# Editing a nanobody against a bacterial YCII-related protein

Target, a YCII-related domain-containing protein: MAVNRKPTTVAASGLTKDEDVKEYVCLLTPVRETFLDDATDEENRIVEEHFRYLEDLLAKGRLILAGRCLDGPPGIVVFEAESADAAEGIMNNDPAVKAGIFRAEVHPYRVALLRSG

Starting nanobody: QVQLVESGGGLVQPGGSLRLSCAASGFTIDDYSMAWFRQAPGKEREGVSWLNGVFGLKTYVDSVKDRFTISRHNANNTVYLQMNMLKPEDTAIYYCAAGLPTGLDKGAEAFDYWGQGTQVTVSS

The site comprised the target's helical residues Phe35, Leu36, Asp37, Asp41, Asn44, Val47, Glu48, His50 and Phe51, loop residues Asp38 to Thr40, and strand residue Arg68. The nanobody met it mainly through two binding loops, CDR2 and CDR3. Numbering is sequential along each chain, rather than by an antibody scheme.

All structures and effects on binding were computed, not measured. Each design was built on and compared with the best so far, called the reference. Edits always name binder residues.

## Design 1: p.Lys106Arg

Introducing p.Lys106Arg improved predicted binding. Both residues formed a salt bridge from CDR3 to target Asp41, so the contacts alone did not explain the gain. Arginine's broad, flat guanidinium group may have paired better with the carboxylate. This became the reference.

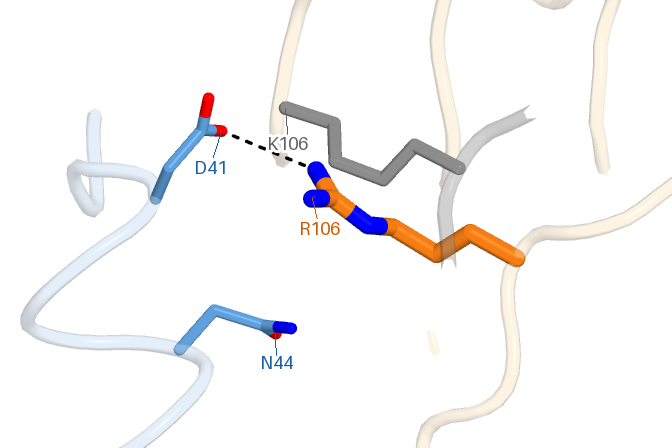
The p.Lys106Arg edit near target Asp41 and Asn44, with the old side chain gray, the new one orange and target residues blue. Throughout, dashed lines are the polar contacts of just the one model drawn; the description keeps to bonds found in a majority of the models.

## Design 2: p.Phe55Met + p.Gly56Arg + p.Leu104Arg + p.Arg106His

This combination was a large loss for predicted binding and yielded no reliable model of the complex. In the reference, binder Phe55 had rested against target Val47, His50 and Phe51, while Arg106 supplied the salt bridge. Losing that ring and charge could have hurt, as could placing an arginine near target Arg68, but no single edit could be blamed.

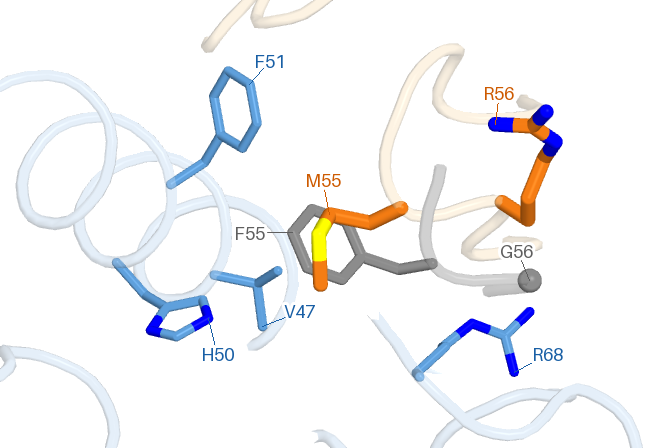
The p.Phe55Met and p.Gly56Arg edits near target Val47, His50, Phe51 and Arg68.

## Design 3: p.Leu104Phe

After p.Leu104Phe, predicted affinity rose sharply. Leucine at this CDR3 position had packed against only target Glu48, whereas phenylalanine also reached Val47 and Phe51. The larger, flat ring probably covered more of the helix's nonpolar face. The edit was carried forward.

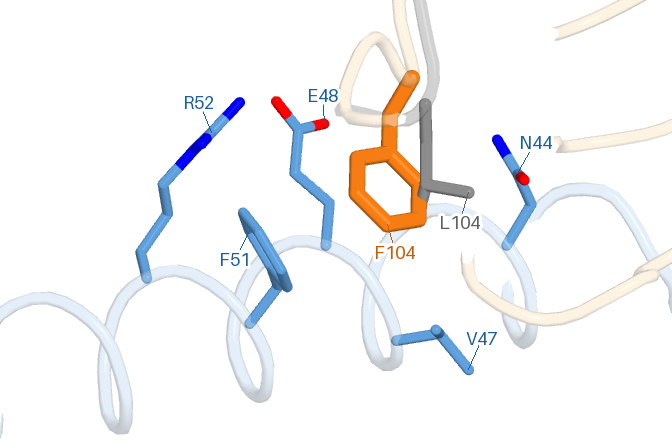
The p.Leu104Phe edit beside target Val47, Glu48 and Phe51.

## Design 4: p.Gly53Ser + p.Val54Leu + p.Gly56Ala + p.Phe104Gly

With these edits, the binder was expected to bind far less tightly, and its placement became uncertain. Glycine at 104 removed the ring that had covered the target helix, a plausible cause. However, the three CDR2 edits also altered a stretch bordering target Arg68, where binder Val54 made a backbone hydrogen bond.

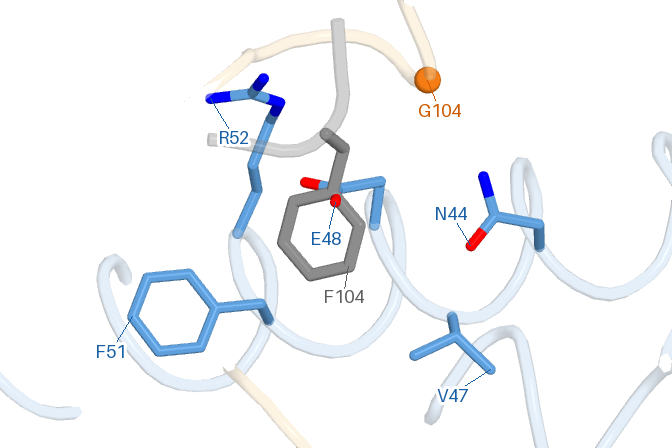
The p.Phe104Gly edit opposite target Val47, Glu48 and Phe51.

## Design 5: p.Gly53Ala + p.Gly56Glu + p.Leu57Phe + p.Arg106Lys

These four edits brought a decline in predicted binding. Binder Glu56 gained a salt bridge to target Arg68, Phe57 kept leucine's partners, and Ala53 made no lasting contact. Lys106 still paired with target Asp41 but reversed an earlier gain, which may have contributed. A new salt bridge did not guarantee a better design.

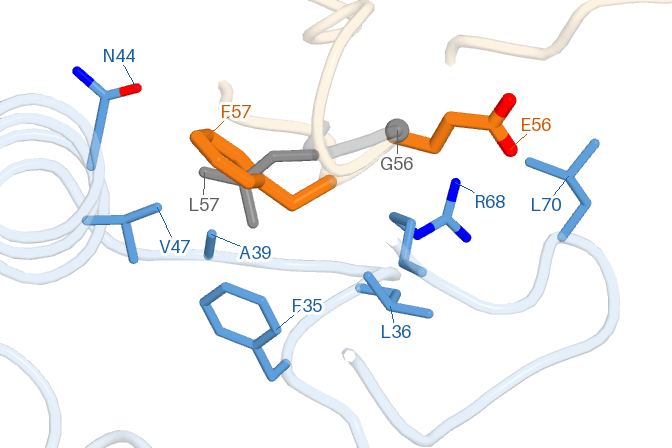
The p.Leu57Phe and p.Gly56Glu edits among target Phe35, Leu36, Ala39, Asn44, Val47 and Arg68.

## Design 6: p.Phe104Ile

In the prediction, p.Phe104Ile was a major setback for binding. Isoleucine still touched target Glu48 and Phe51 but missed Val47, and binder Leu57 and Thr102 each lost a contact too. As with leucine, being hydrophobic was apparently insufficient without the ring's reach and shape.

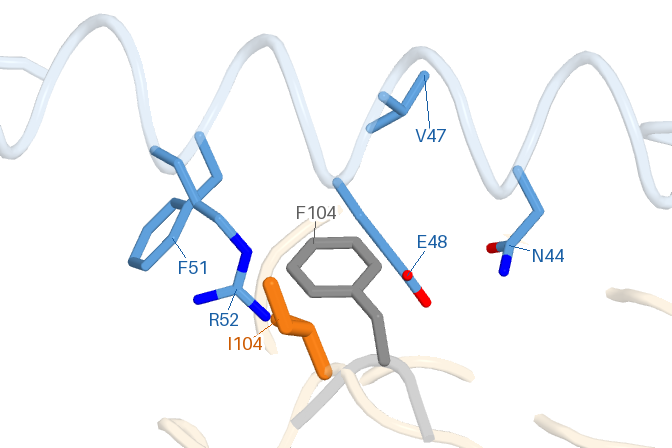
The p.Phe104Ile edit facing target Val47, Glu48 and Phe51.

## Design 7: p.Thr59Ile

Predicted affinity worsened with p.Thr59Ile. In this reference, the CDR2 threonine touched target Ala39 and Asn44, while isoleucine kept only Asn44. Binder Leu57 also lost its contact with that asparagine, and binder Asp105 approached the like-charged target Glu48. Although Phe104 gained a backbone hydrogen bond, the bulkier residue at 59 may have unsettled the fit.

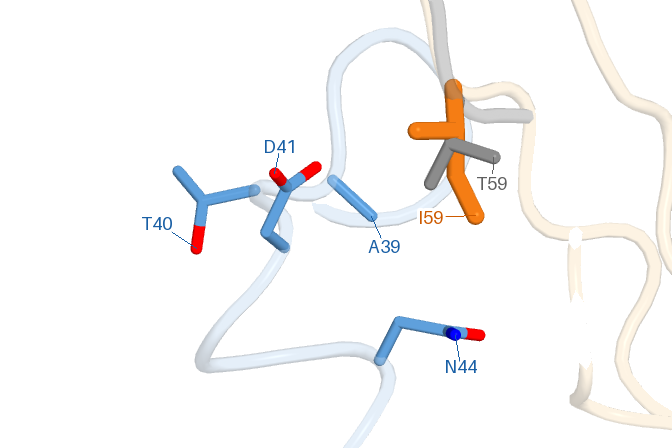
The p.Thr59Ile edit near target Ala39 and Asn44.

## Design 8: p.Phe55Ile + p.Phe104Leu + p.Asp105Asn + p.Arg106Lys

With this set, binding was expected to be much weaker, and no dependable pose emerged. Two edits undid earlier gains, and a third removed the Phe55 ring, so both binder phenylalanines facing target Val47 and Phe51 were gone. Asp105 had made no steady contact. The individual costs could not be separated.

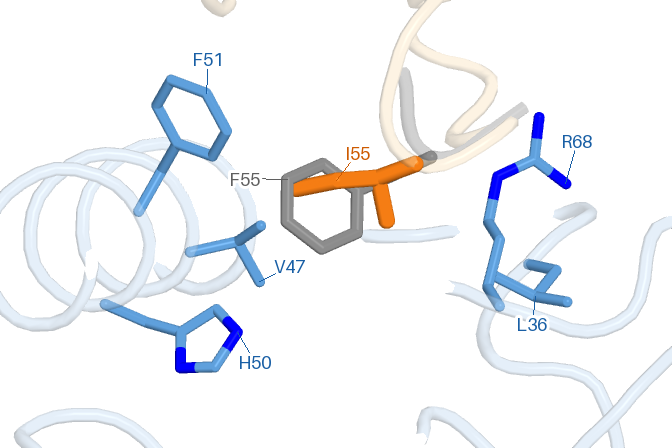
The p.Phe55Ile edit beside target Val47, His50 and Phe51.

## Design 9: p.Gly53Asn + p.Leu57Tyr + p.Thr102Pro + p.Glu109Asp

Together, these edits produced an improvement in predicted binding. In CDR2, Tyr57 preserved leucine's packing against target Phe35, Leu36, Ala39, Asn44 and Val47 and added a hydrogen bond to Asn44. Asn53 made a backbone hydrogen bond with target Arg68, which glycine had only grazed.

In CDR3, Pro102 lay against target Phe51 as threonine had, perhaps stiffening the loop, and position 109 remained without a steady contact. Target Asn44 also gained a backbone hydrogen bond with binder Phe104 and packing from Arg106, while losing Thr59. All four edits entered the reference, with the credit undivided.

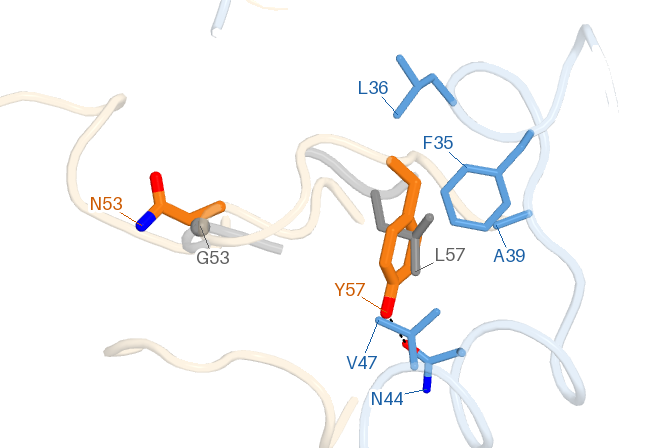
The p.Leu57Tyr and p.Gly53Asn edits, shown with target Phe35, Leu36, Ala39, Asn44 and Val47.

## Design 10: p.Tyr57Leu

The reversion p.Tyr57Leu counted as a loss for predicted binding. Leucine gave up the hydrogen bond to target Asn44 and the contact with Val47. This isolated a benefit of tyrosine, probably because its ring fitted the nonpolar patch while its hydroxyl could reach a polar partner.

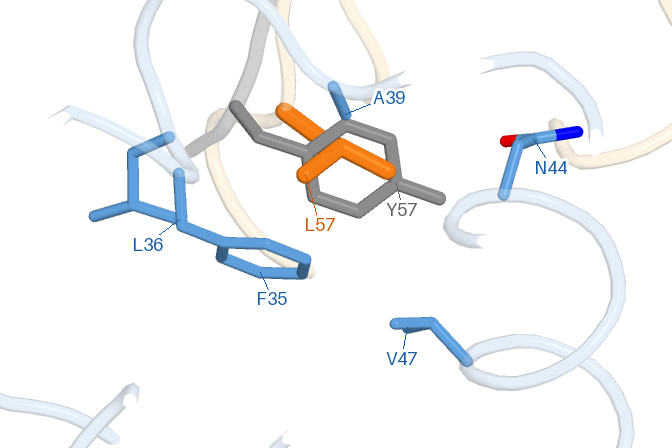
The p.Tyr57Leu edit among target Phe35, Leu36, Ala39, Asn44 and Val47.

## Design 11: p.Phe104Trp

Following p.Phe104Trp, computed affinity fell. Tryptophan retained the packing against target Val47, Glu48 and Phe51 and the backbone hydrogen bond to Asn44. The contacts therefore offered no explanation, though the larger double ring may have fitted less comfortably.

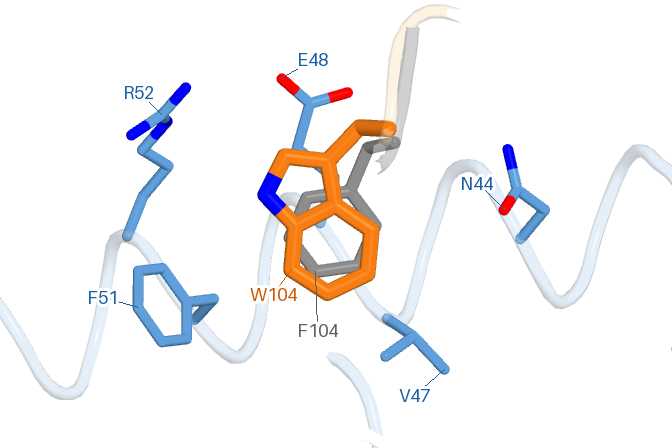
The p.Phe104Trp edit against target Asn44, Val47, Glu48 and Phe51.

## Design 12: p.Phe104His

With p.Phe104His, the nanobody was expected to bind far more weakly. Histidine kept target Glu48 and Phe51 but lost Val47 and the backbone hydrogen bond to Asn44. Its smaller, more polar ring was presumably a poor cover for this surface.

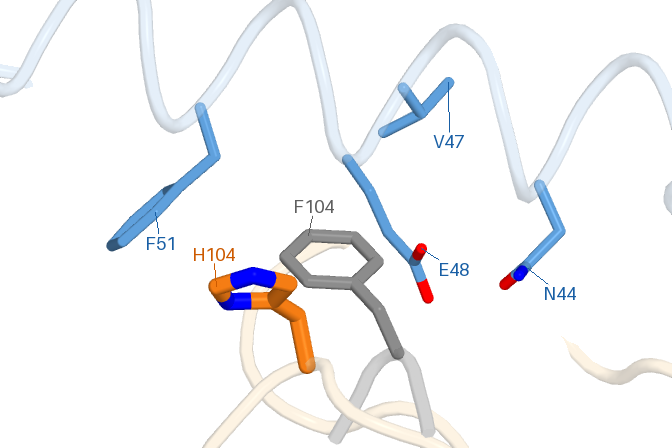
The p.Phe104His edit near target Asn44, Val47, Glu48 and Phe51.

## Design 13: p.Phe104Tyr

Introducing p.Phe104Tyr caused a steep decline in predicted binding. All of phenylalanine's contacts persisted, leaving the drop unexplained. One possibility was that the added hydroxyl was crowded or lacked a hydrogen-bonding partner, unlike that of binder Tyr57.

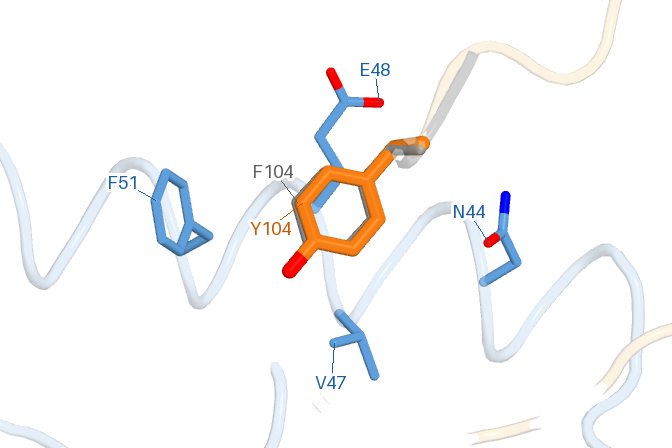
The p.Phe104Tyr edit alongside target Asn44, Val47, Glu48 and Phe51.

## Design 14: p.Gly56Glu + p.Tyr57Phe + p.Lys58Thr + p.Phe104His

This group amounted to a heavy loss for predicted binding, with no trustworthy docking arrangement. His104 had already been costly alone, and Phe57 lacked tyrosine's hydroxyl. Binder Lys58 had packed against target Asp37 and made backbone-to-backbone hydrogen bonds with Leu36 and Ala39. The effects of replacing it and Gly56 remained unresolved.

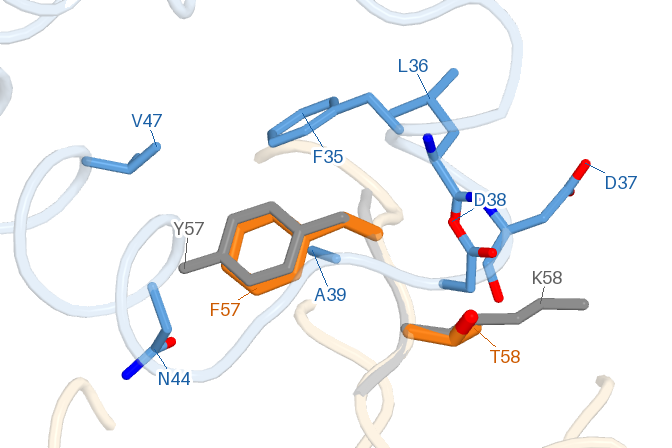
The p.Tyr57Phe and p.Lys58Thr edits, laid onto the reference's pose, near target Leu36, Asp37, Ala39 and Asn44.

## Design 15: p.Gly56Ser

Modelled affinity decreased with p.Gly56Ser. Glycine had only brushed target Leu36 and Arg68, whereas serine formed a hydrogen bond to Arg68, so the new contact did not account for the result. Every design replacing Gly56 fared worse, suggesting that CDR2 needed glycine's backbone freedom, although only serine was tested alone.

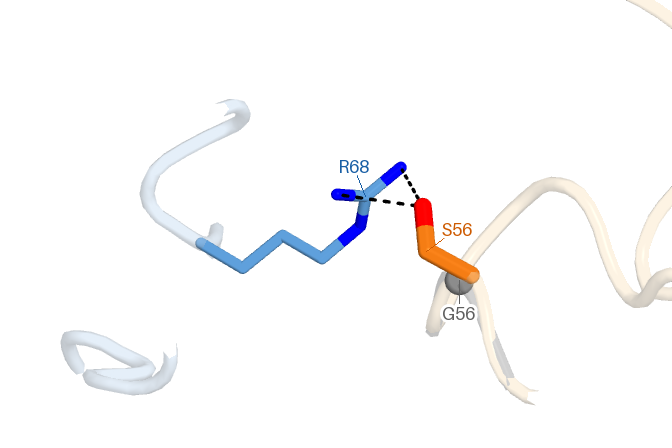
The p.Gly56Ser edit next to target Arg68.

## What the predictions favored

The best was design 9, carrying p.Gly53Asn + p.Leu57Tyr + p.Thr102Pro + p.Leu104Phe + p.Lys106Arg + p.Glu109Asp. Its interface was modelled confidently, and its predicted binding far exceeded the starting nanobody's.

Final sequence: QVQLVESGGGLVQPGGSLRLSCAASGFTIDDYSMAWFRQAPGKEREGVSWLNNVFGYKTYVDSVKDRFTISRHNANNTVYLQMNMLKPEDTAIYYCAAGLPPGFDRGADAFDYWGQGTQVTVSS

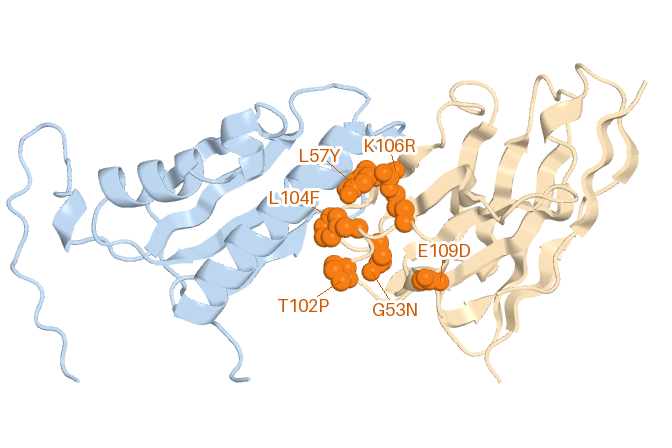
The whole final complex, with the target pale blue, the binder pale orange and side chains that differ from the start as orange spheres.

The predictions favored nonpolar cover over target Val47 and Phe51, supplied chiefly by binder Phe104 and Phe55, with Val54 and Pro102 alongside. Position 104 specifically preferred phenylalanine, while Phe55 was never changed alone. At binder position 57, tyrosine combined packing around target Phe35, Leu36 and Ala39 with a hydrogen bond to Asn44. At 106, arginine was the preferred partner for target Asp41. Backbone hydrogen bonds completed the interface, linking binder Asn53 and Val54 to target Arg68, and binder Lys58 to target Leu36 and Ala39.

The predictions argued against aliphatic, more polar or larger replacements for binder Phe104, against isoleucine in place of Thr59, and against trading Gly56 for an extra contact with target Arg68.